The binder, a nanobody, covers a patch of strands and adjoining loops on a DUF1934 domain-containing protein from Paenibacillus, a surface that mixes acidic, aromatic and aliphatic side chains. All structures and binding outcomes here are computational predictions, and none comes from an assay.

Target sequence: MSVWSPVKLQIHSVADGEKVNQQVVGEALRKGNALYIRYVEEEQLPGSEPIRNTVKITDHSVKLIRHGGVESEQTFEQGKRLPGFYRSPYSSFALSTDTKELSLSLSNLSGKISFSYDLYVFEEQSGQLSISIEIQEDQ

Starting nanobody: QVQLVESGGGLVQAEGSLRLSCLVSGDIFSGYYMGWYRQAPGKQREFVARIENSAIIEYADSVRGRFTISKDNSKKTLYLQMGSLQPEDTAVYYCRLSTRTTYWGQGTQVTVSS

The two are predicted to dock like this:
Amino acid sequence: MSVWSPVKLQIHSVADGEKVNQQVVGEALRKGNALYIRYVEEEQLPGSEPIRNTVKITDHSVKLIRHGGVESEQTFEQGKRLPGFYRSPYSSFALSTDTKELSLSLSNLSGKISFSYDLYVFEEQSGQLSISIEIQEDQ
Amino acid sequence: QVQLVESGGGLVQAEGSLRLSCLVSGDIFSGYYMGWYRQAPGKQREFVARIENSAIIEYADSVRGRFTISKDNSKKTLYLQMGSLQPEDTAVYYCRLSTRTTYWGQGTQVTVSS
Repeated sequence: MSVWSPVKLQIHSVADGEKVNQQVVGEALRKGNALYIRYVEEEQLPGSEPIRNTVKITDHSVKLIRHGGVESEQTFEQGKRLPGFYRSPYSSFALSTDTKELSLSLSNLSGKISFSYDLYVFEEQSGQLSISIEIQEDQ
Repeated sequence: QVQLVESGGGLVQAEGSLRLSCLVSGDIFSGYYMGWYRQAPGKQREFVARIENSAIIEYADSVRGRFTISKDNSKKTLYLQMGSLQPEDTAVYYCRLSTRTTYWGQGTQVTVSS
């Protein structure tokens, strides 16, 4: 049976020129042609359920899925603007992500993914973002 | 280390306006969540507004349409523009920055007289 293995994640985000770095412990699983990464966000909205993240990585695609205090899905494929959503107790948005670059360098359960995109909320451009995730099998 | 310093609070008449500022000092300005919360005497701290990942903006229902959250990256400052203020908006307002660690300011008092 496939089992989730512990990983360390370094997540680097740049949004409108401002950098955010995060280090979290999570789990990884290879199933079929996909690598799945999951972790719980260290930040919690007051009075809300924890937000659990799942990242599904295939040969040409990254999908970010959030459940809990926020429900959200975003899909990234190079050169495509794909629909998504964001839902919280306060808001419900239609999103789309126009992916400019997508780079995947993975071996087994380790490696690096990075992608840059324009984010749209209800068809208005809300920001330009880039994200990289370094995944290290936890020894 | 990160410090948050709120300013701009004060006494204002009902239907008035105030602009709160939160200066972020230290190595980090942007985080997963930057936002404003408030606490009236004898009540729990409640959500007011936030910016998630510099792109998604949310408001509590009680302030939607009256308050506007914004930021100025060059000044490392988060803002809350408050309009159409009512006595029920009276509270201590807190700035929050969330990264690996949650940072809170010490708060600034807003008092709305009828």

Numbering runs sequentially along each chain, without an antibody scheme. Substitutions are always in the binder, and each variant is compared with the baseline, the best design so far.

The first variant combines R50H and E58P in CDR2 with S98N in CDR3. Arg50 rests against target Leu45, Glu58 hydrogen-bonds to target Tyr86, Ser88 and Ser91, and Ser98 to target Glu43. The variant badly underperforms in silico and cannot be placed reliably. Proline cannot reproduce glutamate's hydrogen bonds, though any of the substitutions could be responsible.

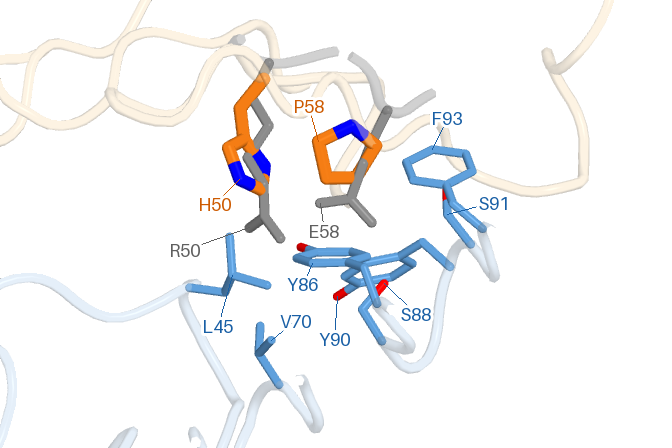
E58P and R50H near target Leu45, Tyr86, Ser88 and Ser91, with old side chains gray, new ones orange and target residues blue. In every panel, a dashed line is a polar contact in that particular model; the text counts only contacts that most of the models share.

T101I replaces a CDR3 threonine that only grazes target Glu43. It is predicted to be beneficial and becomes the baseline. Ile101 finds no lasting partner, while binder Arg96 takes over from Arg50 against target Leu45. The contacts do not explain the gain.

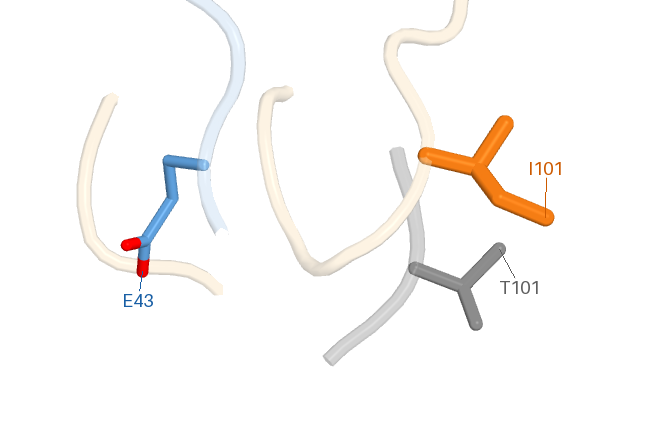
T101I beside target Glu43.

A55L and E58D come together in CDR2, where Ala55 makes a backbone hydrogen bond to target Ser126 and Glu58 engages target Tyr86, Ser88 and Ser91. The pair is computed to be favorable and is carried forward. Leu55 lies against target Ala15, Gly127 and Leu129, the shorter Asp58 keeps glutamate's hydrogen-bond partners, and binder Arg50 now bonds to target Tyr86. Either substitution may contribute.

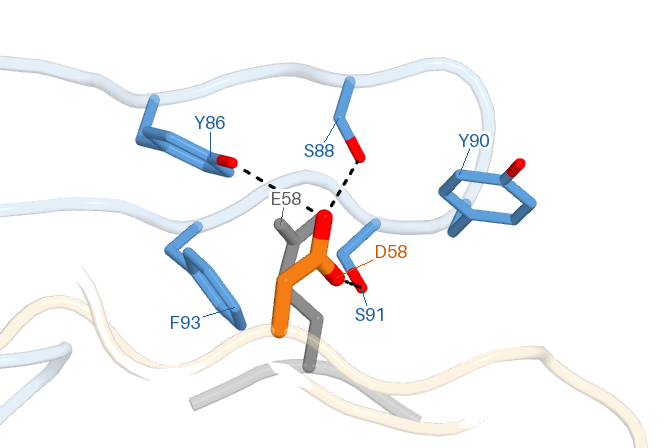
E58D with target Tyr86, Ser88 and Ser91.

L55A reverts the leucine lying against target Ala15, Gly127 and Leu129. It is inferior by the score. Alanine recovers the backbone bond to target Ser126 but cannot fill the same space, which suggests that leucine's nonpolar bulk is useful in itself.

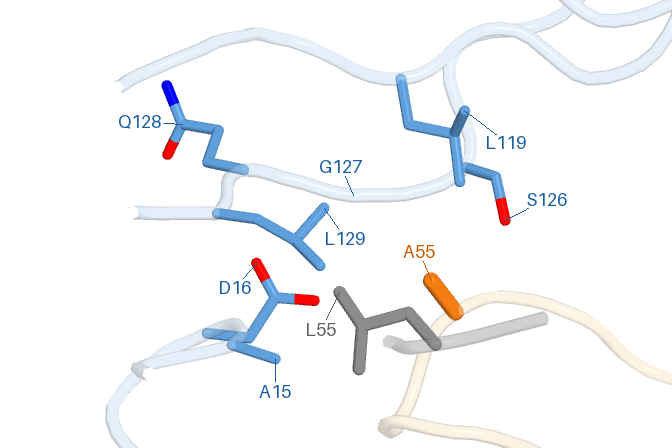
L55A among target Ala15, Ser126, Gly127 and Leu129.

Y33R changes a CDR1 tyrosine that hydrogen-bonds to target Glu41 and Arg66 and leans on Glu43 and Leu45. It is predicted to be strongly deleterious. Arg33 forms salt bridges with both glutamates but sits close to target Arg66. Repulsion and the loss of the ring probably outweigh the new charge pairs.

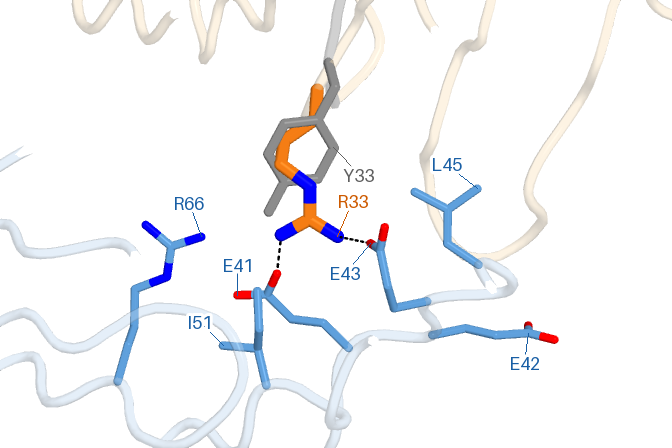
Y33R with target Glu41, Glu43, Leu45 and Arg66.

I56L swaps the CDR2 isoleucine resting on target Tyr86 for its isomer. This underperforms in silico. Leu56 touches both Tyr86 and Leu95, but binder Arg96 loses target Gln44 and Pro46. A different branching pattern may subtly change how the nanobody sits.

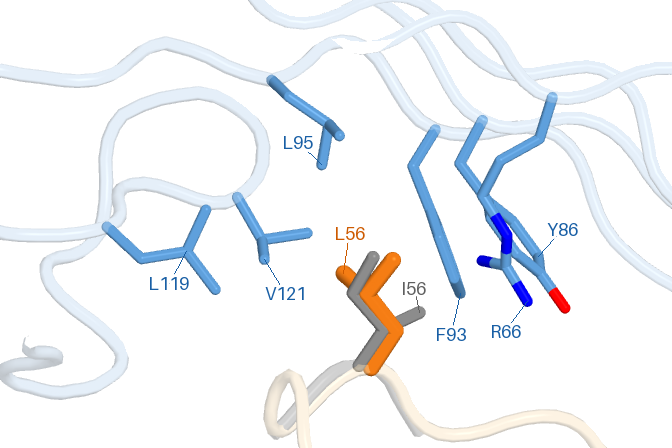
I56L near target Tyr86, Phe93 and Leu95.

Y33R is next paired with I56N, replacing both the tyrosine by target Glu41 and Arg66 and the isoleucine on target Tyr86. The result is computed to be highly unfavorable, with no dependable binding geometry. Y33R is costly alone, so the asparagine's share is unknown.

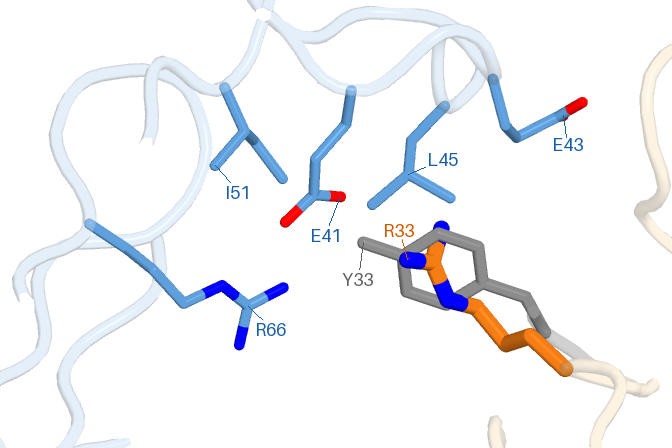
Y33R overlaid on the baseline pose, near target Glu41, Glu43 and Arg66.

R50S shortens the CDR2 arginine that hydrogen-bonds to target Tyr86. The variant is far inferior by the score. Ser50 holds no steady contact, and binder Tyr33 loses target Glu41, Glu43 and Arg66. The long side chain likely supports the surrounding interface as well as making its own bond.

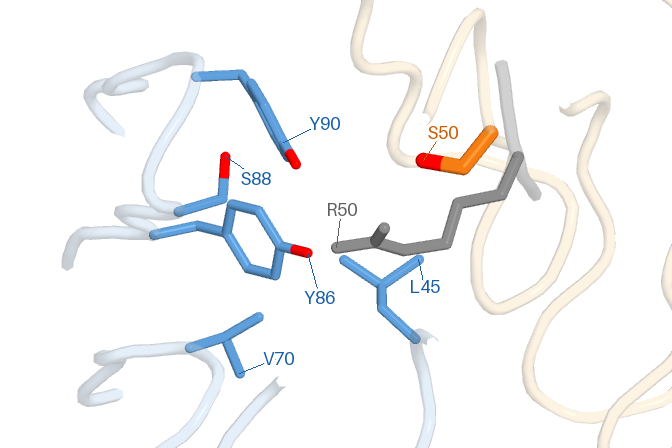
R50S near target Leu45, Tyr86 and Tyr90.

R100H replaces a CDR3 arginine that forms a salt bridge with target Glu42. It underperforms in silico by a wide margin. The nanobody shifts, His100 merely brushes target Gln22 through Val24 and Glu42, and several CDR1 contacts disappear. Shorter and mostly uncharged, histidine probably cannot anchor this pose.

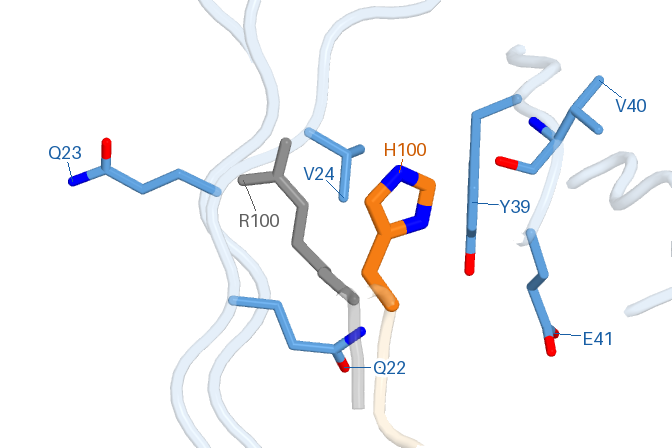
R100H near target Gln22, Val24 and Glu41, with the old binder overlaid on the new pose.

E52S, I56V and I57T all fall in CDR2. Glu52 forms a salt bridge with target Arg66, Ile56 sits on target Tyr86, and Ile57 skims target Phe93. Together they are predicted to be severely deleterious, and no trustworthy complex emerges. Losing the charge pair and nonpolar bulk are both plausible causes.

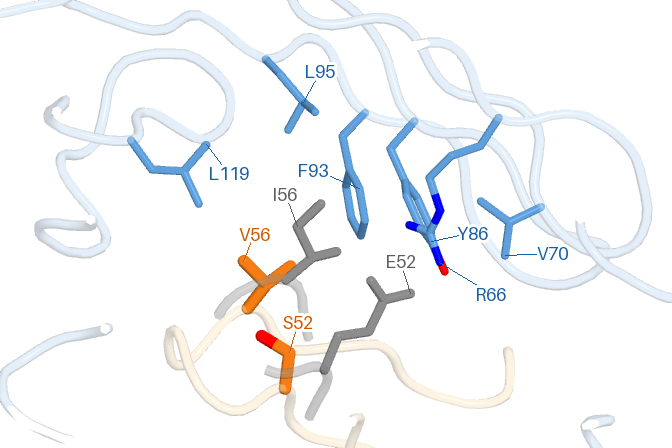
I56V and E52S overlaid on the baseline pose, near target Arg66, Tyr86 and Phe93.

D58T replaces the CDR2 aspartate bonded to target Tyr86, Ser88 and Ser91. It is computed to be very unfavorable, leaving the nanobody's placement uncertain. Glutamate and aspartate both engage these hydroxyls, so the site appears to need a carboxylate, which accepts hydrogen bonds in several directions.

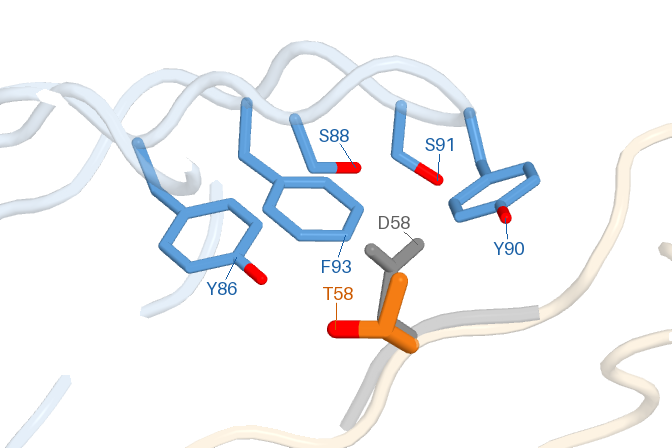
D58T overlaid on the baseline pose, near target Tyr86, Ser88 and Ser91.

N53R and I57P in CDR2 accompany T102V in CDR3. Asn53 touches target Val20, Ile57 skims target Phe93, and Thr102 hydrogen-bonds to target Glu43. The combination outperforms the baseline in silico and replaces it. Arg53 stays against Val20, Pro57 meets target Val121, and Val102 lies loosely by target Leu45 and Pro46. CDR1 rearranges, with binder Tyr33 losing its bond to target Glu41. New nonpolar contact may help, but the credit cannot be divided.

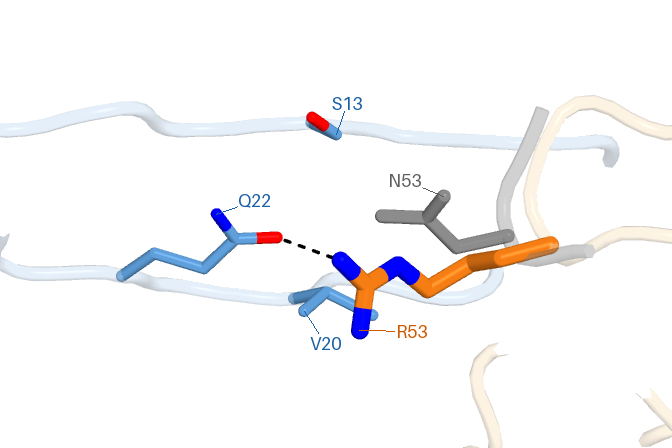
N53R near target Ser13, Val20 and Gln22.

S98D changes a CDR3 serine now only lightly touching target Glu43 and Leu45. It is superior by the score and is kept. Asp98 only grazes Leu45, but binder Tyr32 gains target Leu45 and Ile51, and binder Val102 settles against target Pro46. The benefit is probably indirect, through the seating of the loops.

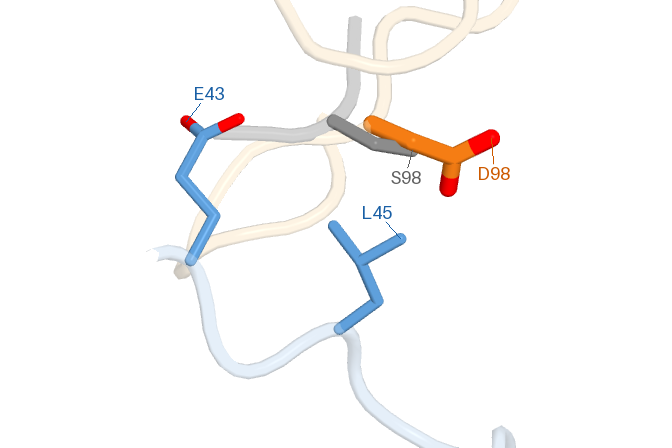
S98D beside target Glu43 and Leu45.

Y32L replaces a CDR1 tyrosine that contacts target Glu41, Leu45 and Ile51, hydrogen-bonds to Arg66 and makes a backbone bond to Glu43. It is predicted to be neutral, so the baseline stands. Leu32 lies along target Glu43, Gln44 and Leu45, suggesting that other nonpolar contact can compensate for the tyrosine's.

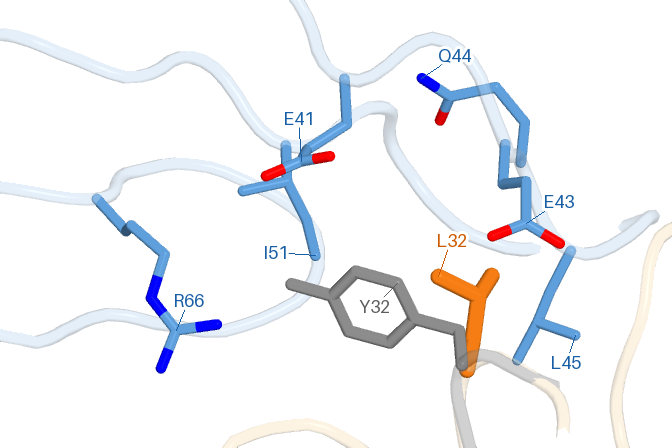
Y32L with target Glu43, Gln44, Leu45 and Arg66.

R50K alters the CDR2 arginine that bonds to target Tyr86 and now also rests against Tyr90. It is computed to be unfavorable. Lysine keeps the charge and the Tyr90 contact but loses the hydrogen bond, so arginine's reach and guanidinium group seem to matter.

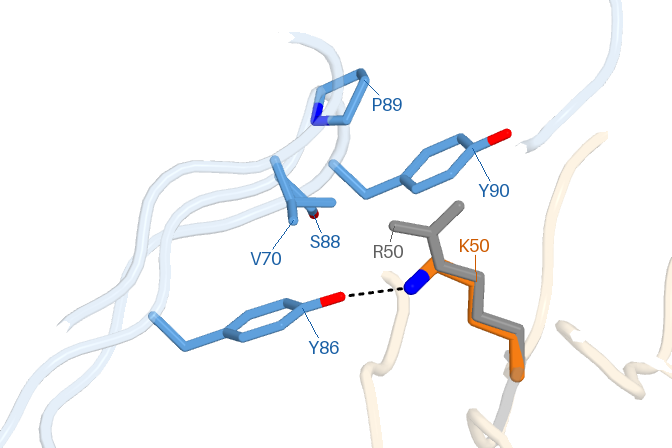
R50K with target Tyr86 and Tyr90.

R50Y and I56Q in CDR2 come with T99V in CDR3. Arg50 engages target Tyr86 and Tyr90, Ile56 sits against target Tyr86, Phe93 and Leu95, and Thr99 brushes the target loop from Glu43 to Pro46. This variant is greatly inferior by the score and has no reliable pose. Both CDR2 positions have already proved sensitive, so either could account for it.

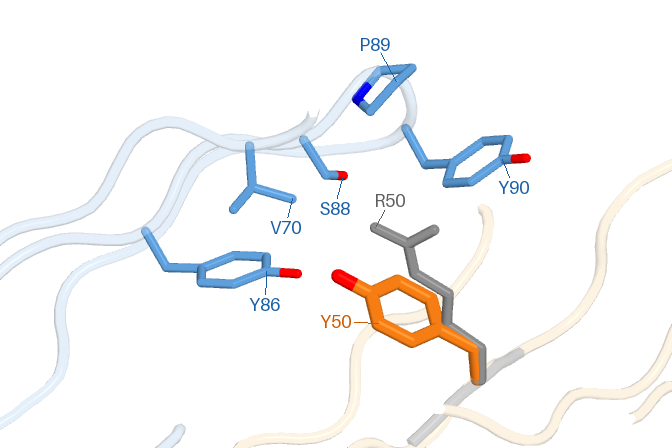
R50Y overlaid on the baseline pose, near target Tyr86 and Tyr90.

Y33N shrinks the CDR1 tyrosine, which now lies against target Leu45. It is predicted to be deleterious. Asn33 hardly reaches target Gln44, and binder Tyr32 loses target Glu41, Leu45 and Ile51. The ring likely helps position its neighbor.

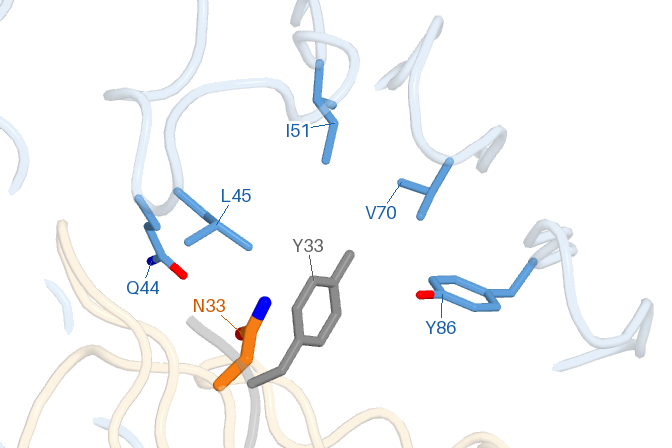
Y33N near target Gln44, Leu45 and Ile51.

Y32R in CDR1 is combined with P57I in CDR2. Tyr32 contacts target Glu41, Glu43, Leu45, Ile51 and Arg66, and Pro57 sits against target Val121 and Phe122. The pair underperforms in silico. Arg32 finds no stable partner, Ile57 only skims target Phe93, and binder Tyr59 loses target Phe122. Contact lost at either site could explain the decline.

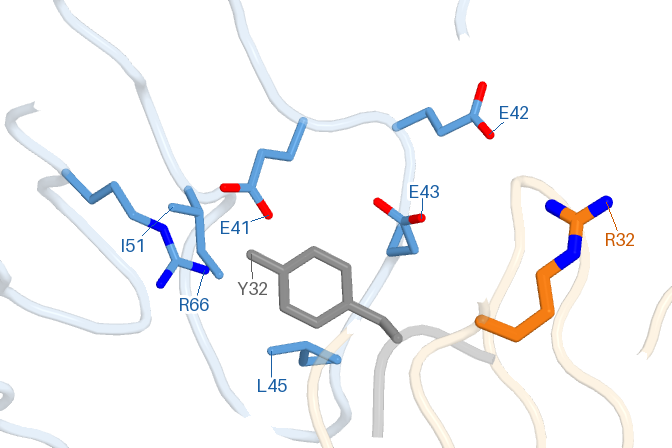
Y32R near target Glu41, Glu43, Leu45 and Arg66.

The best design carries N53R, A55L, I57P, E58D, S98D, T101I and T102V. It far outperforms the start in silico, and its interface is predicted with confidence.

Final nanobody: QVQLVESGGGLVQAEGSLRLSCLVSGDIFSGYYMGWYRQAPGKQREFVARIERSLIPDYADSVRGRFTISKDNSKKTLYLQMGSLQPEDTAVYYCRLDTRIVYWGQGTQVTVSS

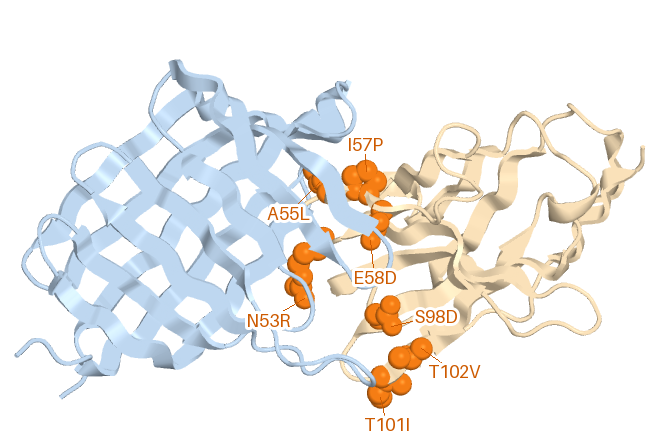
The final complex, with the target pale blue, the binder pale orange and side chains that differ from the start as orange spheres.

The predictions favor an interface carried by CDR2. They prefer a carboxylate at binder position 58 for target Ser88 and Ser91, arginine at 50 for target Tyr86 and Tyr90, and isoleucine at 56 against target Tyr86, Phe93 and Leu95. Leucine at 55 suits the patch around target Ala15 and Leu129. Glu52, paired with target Arg66, and Pro57, against target Val121 and Phe122, look useful, though neither is tested alone.

Around target Leu45, the predictions favor tyrosine at binder position 33 and accept tyrosine or leucine at 32. In CDR3, Asp98 and Ile101 help with little direct contact, and arginine at 100 is preferred to histidine, although its salt bridge is absent from the final model. The changes to avoid are removing the carboxylate at 58, shortening Arg50, reshaping Ile56, and replacing the ring at 33 with a small polar group or with a positive charge beside target Arg66.